# Interface edits in a minibinder against a YdhG-like protein

The target was a YdhG-like domain-containing protein from Alphaproteobacteria: MSEPKTKPTDASVEDFLASVEPARRREEARTVCALMQAVTGDAPVMWGPSIVGFGRYTYVNGTNKPADWPRIGFSPRKAALTLYIMPGFQTQAALLDRLGPHTTSVSCLYIKRLDQVDMEALRALCEWSFEEMKRRYP

The starting design was a helical minibinder of 82 residues: DEEEEDEEEEIELLLAMLYDAIFFIEILTENMSEEIIEELLRRFKELYEKAKKARDSEELEEIEEEVEELYEELEEIFEEYR

In silico complex, binder last:
Amino acid sequence: MSEPKTKPTDASVEDFLASVEPARRREEARTVCALMQAVTGDAPVMWGPSIVGFGRYTYVNGTNKPADWPRIGFSPRKAALTLYIMPGFQTQAALLDRLGPHTTSVSCLYIKRLDQVDMEALRALCEWSFEEMKRRYP
Amino acid sequence: DEEEEDEEEEIELLLAMLYDAIFFIEILTENMSEEIIEELLRRFKELYEKAKKARDSEELEEIEEEVEELYEELEEIFEEYR
């Protein structure tokens, strides 16, 4: 039943970021975009309508078919700024403890106010996540 | 009422978290058996439906705890399965 619906597109990342509301979320999205670009060295790419991704790897999905996903990415959603930390959080309790207000779920990090977050901890988490995904999927 | 608005914001975040869990299970469970994946999906979808019907903060807290437990279980299964 479930097939990945999110694929990379040629849509403009800058146009997407400019469209984000409210202005605070838009600026948060620009900040995370710059952070992830700096961490990865990759240009941002739109994945579906609202995910900005960096890098790419191939996995075998639940229906035994190959599919692609960004190594790291984010989506500036209404409920929270959402970051995709694909290795998960099991080994990163120390960074999460230092990060400031957040919520986690299956590989997702949710931040309501980026100005309340330790940006060095966030950068470290993103760096670790990106390098770990490169190790797992060269 | 201020408490009602806070609960609505909590519900919106919980729904986003549950939707993401349902969406990412296939990505996170590469090489796991279909039976395990189907059971995880069933449990997360059940919690998603409960969250849509939640009416107070006590119900929301219970659901959040169950989501955290399922996330921890997923991570243990993923480590063990590989």

The site lay on the target's strands and neighbouring loops. The middle of the binder's first helix faced target Tyr110, Arg77 and the loop from Thr103 to Ser107, while its far end reached target Trp69 and Tyr59. The binder's third helix rested against target Val106. All structures and outcomes described here came from computational prediction and assessment of the interface, and none was measured.

Each variant was made from, and compared with, the best design so far, called the reference.

## The central helix and its supports

The first variant combined L13T and Y71M. Binder Leu13, in the first helix, had rested on target Tyr110, and binder Tyr71, in the third, on target Ser105 and Val106. The variant was a poorer predicted binder and could not be placed reliably on the target. A small, polar threonine may have covered the tyrosine ring less well, but neither edit was tested alone.

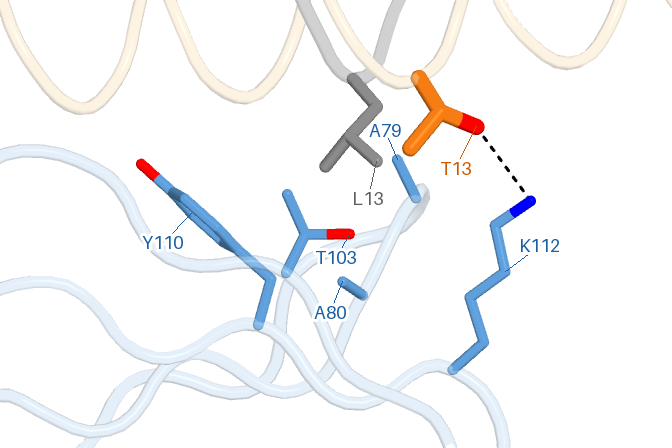
L13T near target Thr103, Tyr110 and Lys112, with the old side chain in gray, the new one in orange and target residues in blue. Each close-up shows one of several predicted models, with close polar atoms joined by dashes; only those that persist from model to model count as bonds in the text.

I27M, K45R and E68K came next. Binder Ile27 had lain against target Tyr59 and Trp69, whereas binder Lys45 and Glu68, in the second and third helices, had no consistent partners. This was a better predicted binder and became the reference. Binder Met27 kept both aromatic contacts and also reached target Met86. The pose shifted, with binder Phe24 trading target Trp69 for Ser107, and binder Glu26 and Asn31 forming main-chain hydrogen bonds with target Gly62. Methionine's flexible reach may have allowed this fit, although its contribution was not isolated.

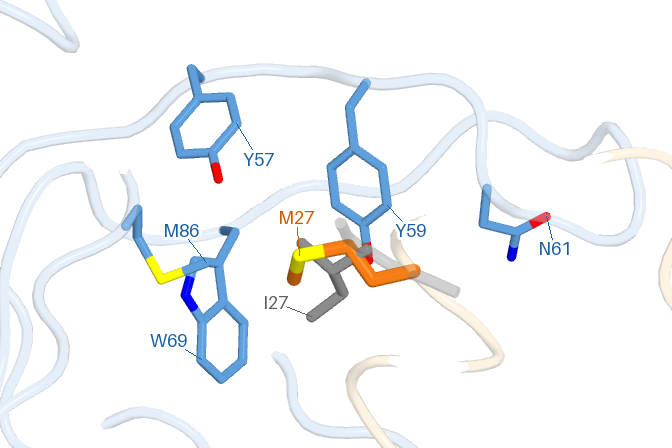
I27M among target Tyr59, Trp69 and Met86.

M17Q and F23M changed two first-helix residues, the former in contact with target Thr103 and Tyr110 and the latter with target Trp69. The pair gave a poorer predicted binder. Binder Gln17 retained only target Tyr110, while binder Met23 added target Ile51. The binder also moved and lost its hydrogen bonds to target Gly62, which may have outweighed new contacts with target Arg77, Tyr84 and Val106.

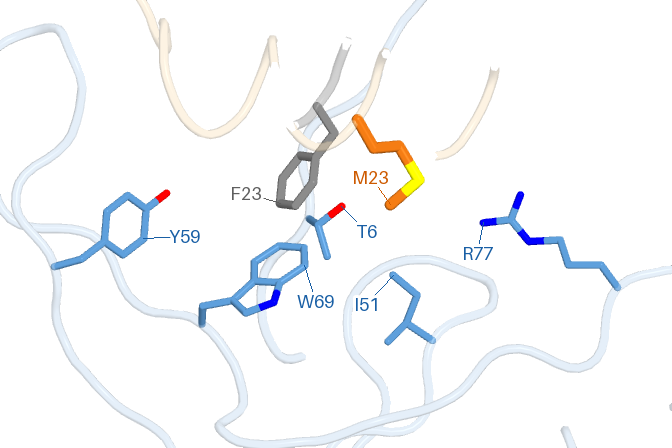
F23M beside target Ile51 and Trp69.

M17Q was then made alone, replacing the methionine that lay on target Thr103 and Tyr110. The result was a far poorer predicted binder, with no dependable pose. Glutamine is about as long as methionine but ends in a polar amide, so this reference probably relied on nonpolar contact there.

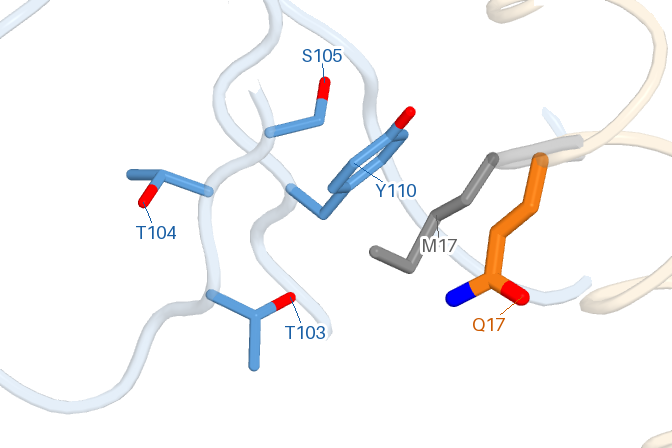
M17Q with target Thr103, Ser105 and Tyr110.

## The third helix and the flanks of the site

E75R reversed the charge of a third-helix residue that had no lasting contact with the target. It produced a poorer predicted binder. The arginine found no partner either. Elsewhere, binder Thr29 gained a backbone hydrogen bond with target Gly62, and binder Met32 left target Thr63. These distant changes did not clearly explain the outcome.

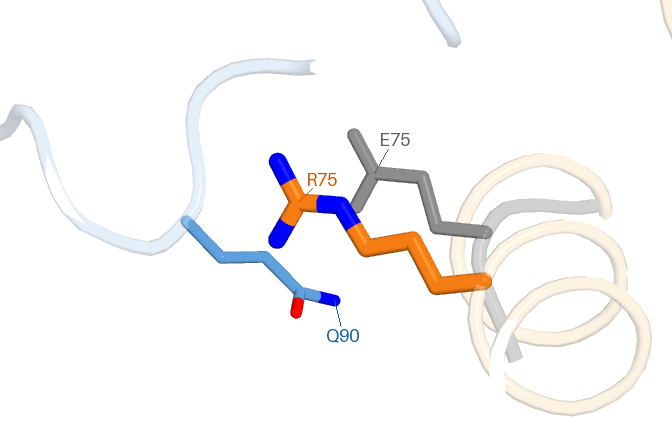
E75R near target Gln90, with the old binder laid onto the new pose.

Another variant joined A16D and L28H, both in the first helix, with E75R. Binder Ala16 had sat against target Arg77, binder Leu28 had grazed target Val106, and binder Glu75 had no partner. It was about as good a predicted binder as the reference, which was retained. Binder Asp16 only brushed target Arg77, Ala79 and Tyr110, and the other new residues made no regular contact. The binder gained packing on target Lys78 but lost contacts with Thr63 and Ser105, so gains and losses may have cancelled.

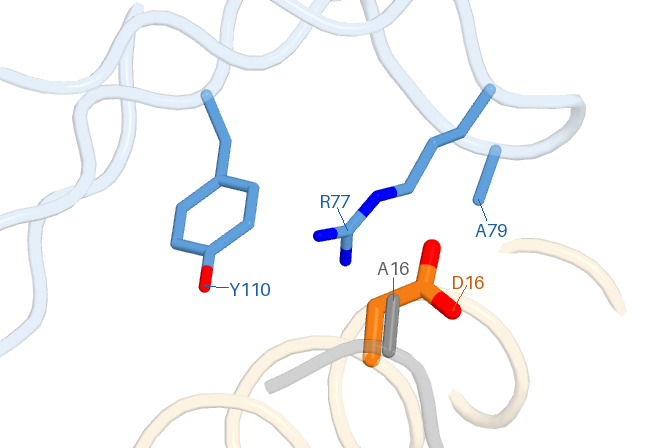
A16D beside target Arg77, Ala79 and Tyr110.

M17Q was next paired with E75R, altering the methionine on target Thr103 and Tyr110 and the unengaged glutamate. This variant was a much poorer predicted binder, and its placement was uncertain. M17Q alone had done the same, making it the likely cause.

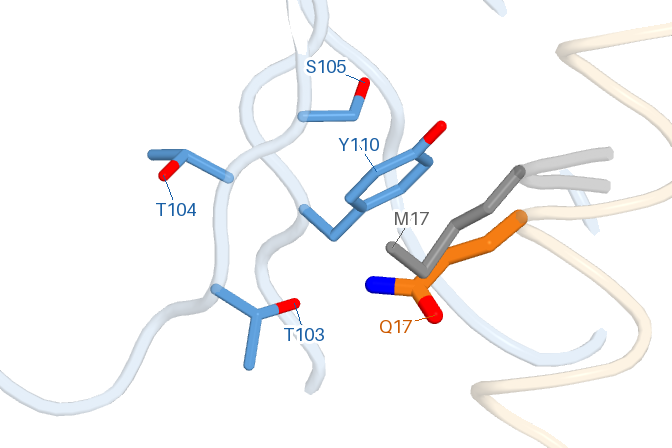
M17Q near target Thr103, Thr104, Ser105 and Tyr110.

L74V shortened a third-helix leucine that had touched target Val106 in the starting design but no longer did so consistently. A better predicted binder resulted, and the edit was carried forward. The valine also stayed clear of the target, and binder Met32 lost its packing on target Thr63. The contacts did not account for the gain.

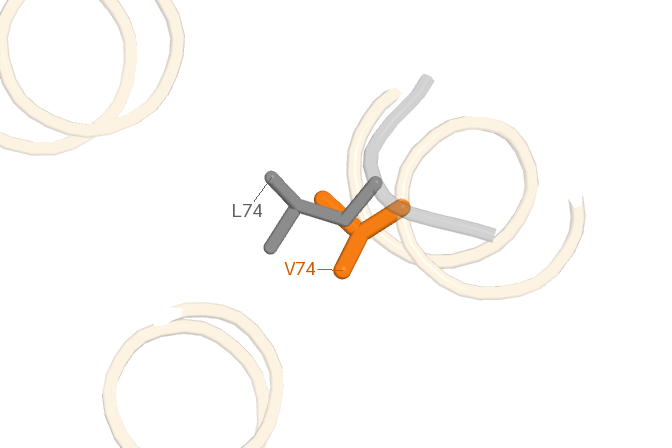
L74V in the binder, with no target residue close enough to be drawn.

## The first helix from the Gly62 loop to Arg77

E26L was combined with E75R. Binder Glu26 had formed a salt bridge with target Lys5 and a backbone hydrogen bond with target Gly62, while binder Glu75 remained unengaged. The combination was a better predicted binder, and both edits entered the reference. Binder Leu26 gave up the salt bridge, kept the backbone bond and lay against target Glu3 and Asn61. Binder Asn31 added a hydrogen bond to target Asn64. Because E75R alone had been unfavourable in an earlier reference, the leucine's packing was the likelier source of the gain, though it was not tested separately.

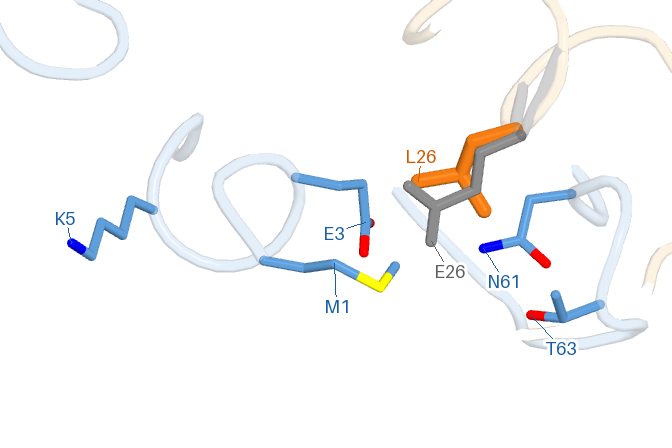
E26L among target Glu3, Lys5 and Asn61.

M17V, F23Q and the reversion L26E were made together. Binder Met17 had contacted target Thr103 and Tyr110, binder Phe23 had met target Trp69, and binder Leu26 had met target Glu3 and Asn61. The variant proved a far poorer predicted binder, without a reliable position on the target. Shrinking one nonpolar side chain and making two others polar probably removed too much hydrophobic surface.

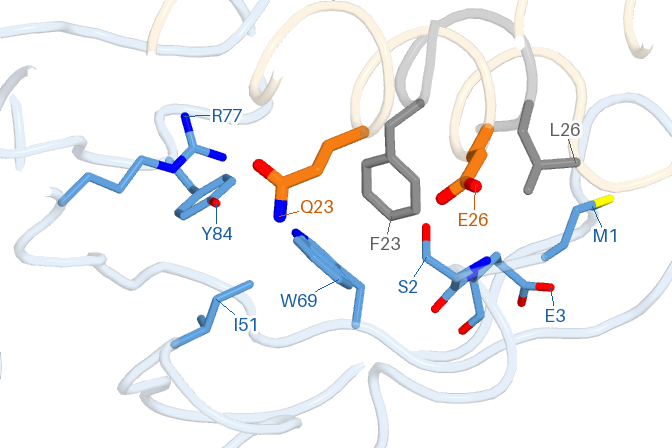
L26E and F23Q near target Glu3, Ile51 and Trp69, with the variant laid onto the earlier design's pose.

A16D and A21S replaced two first-helix alanines. The former had lightly touched target Arg77 and Tyr110, and the latter had no regular partner. This better predicted binder became the reference. Binder Asp16 skimmed target Met1, Arg77, Ala79 and Tyr110, and binder Ser21 just reached target Ser105. Binder Phe24 lost target Met86, and binder Tyr71 lost its hydrogen bond to target Ser105. A negative charge near the target's arginine may have helped, but such faint contacts left the cause unresolved.

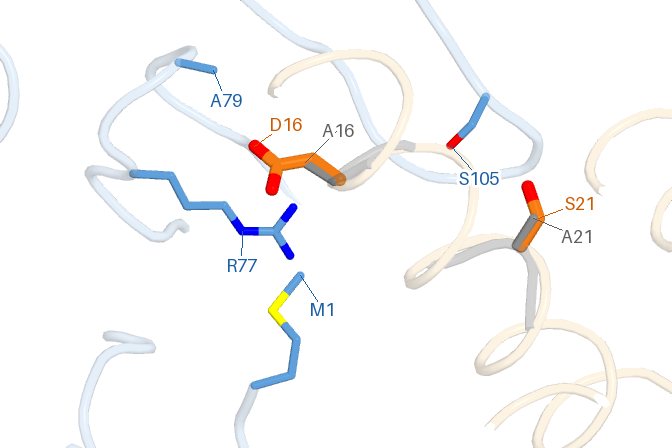
A16D and A21S with target Arg77, Ala79 and Ser105.

The next variant carried L13I, D20S and E30A. Binder Leu13 had rested on target Tyr110, and binder Glu30, in the loop after the first helix, had grazed target Gly62. Binder Asp20 had made a salt bridge with target Arg77, a hydrogen bond to Tyr110 and contact with Cys108. The edits yielded a much poorer predicted binder whose pose was unresolved. A short, neutral serine could not have preserved the salt bridge, but the other edits may also have contributed.

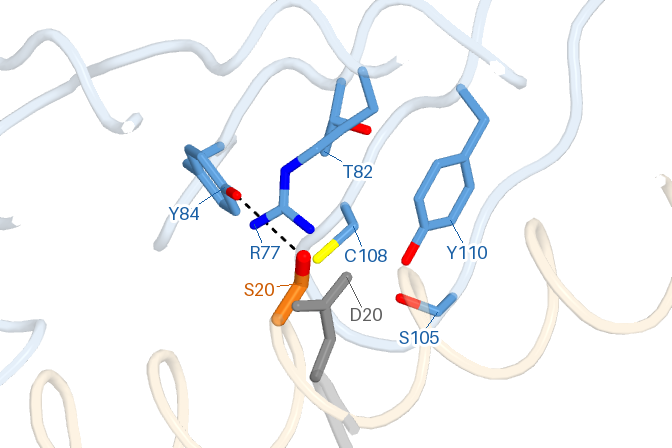
D20S facing target Arg77, Cys108 and Tyr110.

## The patch around Pro4 and Trp69

M17R, F23L and F44L were introduced together. Binder Met17 had lain on target Thr103 and Tyr110, binder Phe23 on target Pro4 and Trp69, and binder Phe44, in the second helix, on target Met1. This was a far poorer predicted binder. The arginine kept only target Tyr110, binder Leu23 kept only target Trp69, and binder Leu44 stayed on target Met1. The pose shifted, adding contacts with target Arg77 and Tyr84 but separating binder Phe24 from target Val106 and binder Leu26 from target Asn61 and Gly62. A charge at a mostly nonpolar contact and the loosened hold on the loop were both plausible causes.

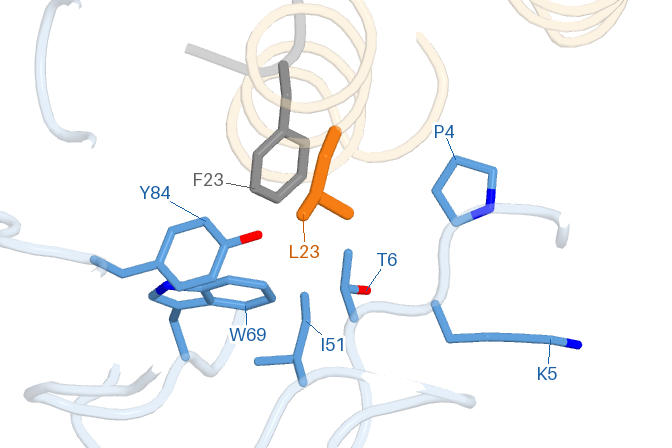
F23L near target Pro4, Ile51 and Trp69.

E7L and F23M changed a first-helix glutamate with no target partner and the phenylalanine on target Pro4 and Trp69. Together they made a better predicted binder, and both were kept. Binder Met23 retained only target Pro4, which binder Leu41 now also touched. Binder Phe24 regained target Met86, while binder Asn31 lost its bond to target Asn64. The flexible methionine may have let its neighbours settle, although an effect of E7L could not be excluded.

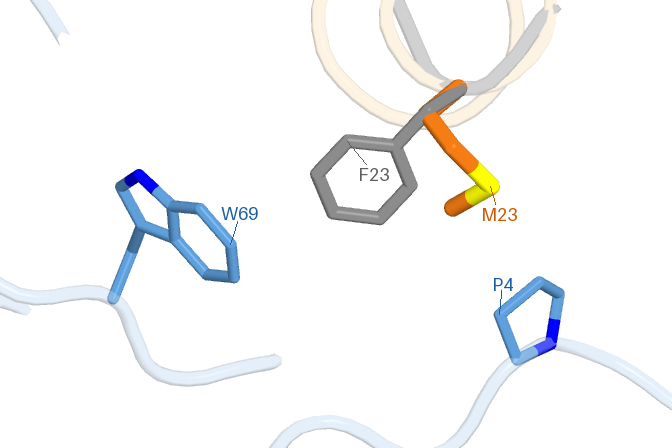
F23M beside target Pro4 and Trp69.

## The loops bearing Thr103 and Gly62

M17Q and E30A altered the methionine on target Thr103 and Tyr110 and the loop glutamate that brushed target Gly62. The variant was a far poorer predicted binder. Binder Gln17 stayed on target Tyr110 and hydrogen-bonded to Thr103, while binder Ala30 lightly touched target Asn61, Gly62 and Asn64. Binder Glu12 gained a salt bridge with target Lys78, but binder Met23, Leu26 and Asn31 lost contacts with target Pro4, Asn61 and Gly62, respectively. This suggested a weakened fit at the far end of the helix.

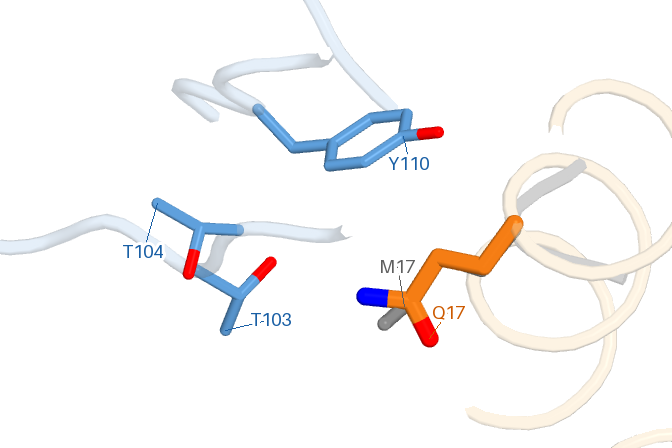
M17Q beside target Thr103, Thr104 and Tyr110.

E30A was then tested alone, removing the glutamate at the edge of target Gly62. It too gave a far poorer predicted binder, and so could have accounted for the preceding result. The alanine grazed target Gly62 and Asn64, binder Glu12 paired with target Lys78, and binder Thr29 gained a backbone bond to target Gly62. These contacts did not explain the loss. The glutamate may have mattered through its charge or its influence on the shape of the binder's loop.

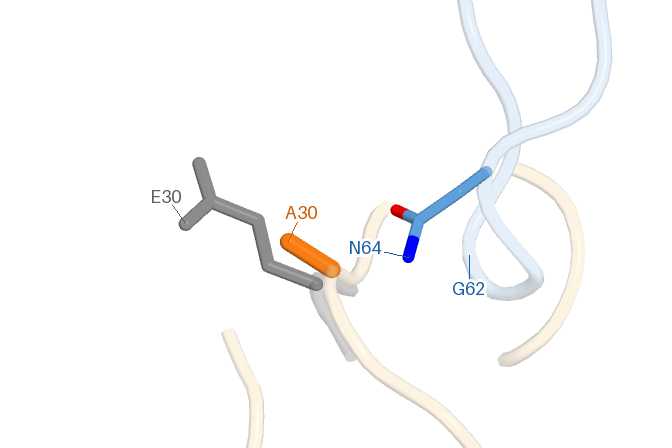
E30A near target Gly62 and Asn64.

E9A accompanied M17Q in another variant. Binder Glu9, early in the first helix, had just reached target Ala79, and binder Met17 had contacted target Thr103 and Tyr110. The result was neither a clearly better nor a clearly poorer predicted binder, so the reference stood. Binder Ala9 kept its faint contact, binder Gln17 lay on target Tyr110 and hydrogen-bonded to Thr103, and binder Asn31 regained target Asn64. The glutamine's hydrogen bond may have offset its polarity in this background, or E9A may have masked a cost.

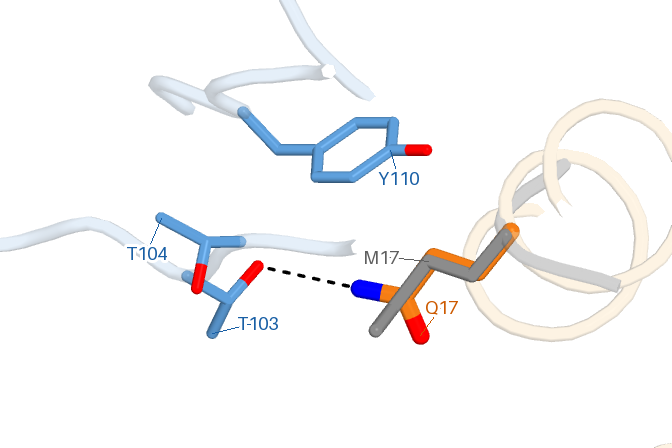
M17Q with target Thr103, Thr104 and Tyr110.

M17Q was also combined with L28H. The methionine had rested on target Thr103 and Tyr110, and the leucine had skimmed target Met86, Val106 and Ser107. This pairing was a poorer predicted binder. Binder Gln17 again bonded to target Thr103 and lay on Tyr110, and binder His28 hydrogen-bonded to target Ser107. However, binder Phe24 lost target Met86 and binder Leu41 lost target Pro4, so the added polar bonds apparently did not repay the lost packing.

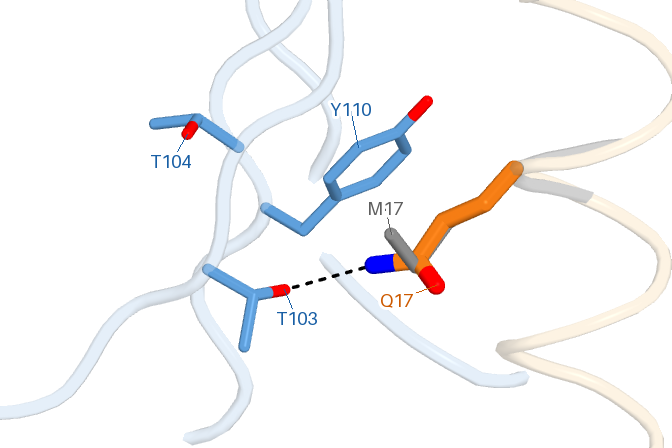
M17Q facing target Thr103, Thr104 and Tyr110.

## The interface as a whole

The best design was the reference established by E7L and F23M, which also carried A16D, A21S, E26L, I27M, K45R, E68K, L74V and E75R. It was a far better predicted binder than the starting design, with a confidently modelled interface.

Its sequence was: DEEEEDLEEEIELLLDMLYDSIMFILMLTENMSEEIIEELLRRFRELYEKAKKARDSEELEEIEEEVKELYEEVREIFEEYR

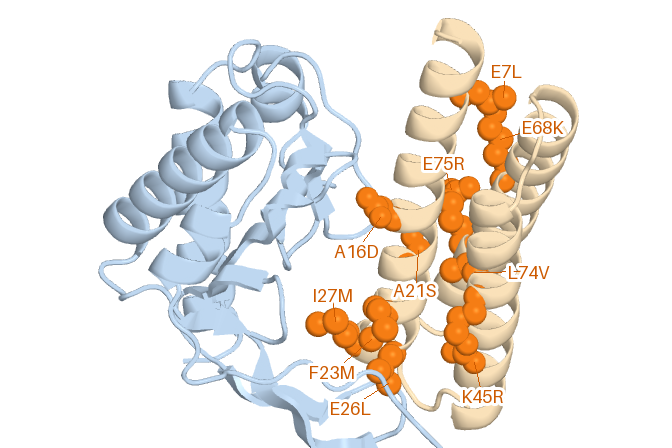
The final complex, with the target in pale blue, the binder in pale orange and side chains that differ from the start as orange spheres.

The predictions favored a nonpolar helical face around one acidic residue, binder Asp20, which engaged target Arg77 and Tyr110. On one side, binder Leu13 and Met17 covered target Tyr110. On the other, the binder's aromatic Phe24 met target Met86 and Val106 to Cys108, while its flexible Met23 and Met27 reached target Pro4 and the Tyr59 and Trp69 rings, respectively. Binder Leu26 lay on target Asn61 and, with binder Asn31 and Met32, held target Gly62 through backbone hydrogen bonds. At the margins, binder Glu34 paired with target Lys65, and the binder's hydrophobic Leu41 and Phe78 covered target Pro4 and Val106.

The predictions also favored keeping binder Glu30, despite its slight contact, and Met17, whose replacement by glutamine was tolerated in only one combination. They argued against trading nonpolar packing for polar side chains and against removing binder Asp20, although that evidence came largely from combined edits. Because F23M and E75R each appeared in both better and poorer predicted binders, such edits were best judged within the design that carried them.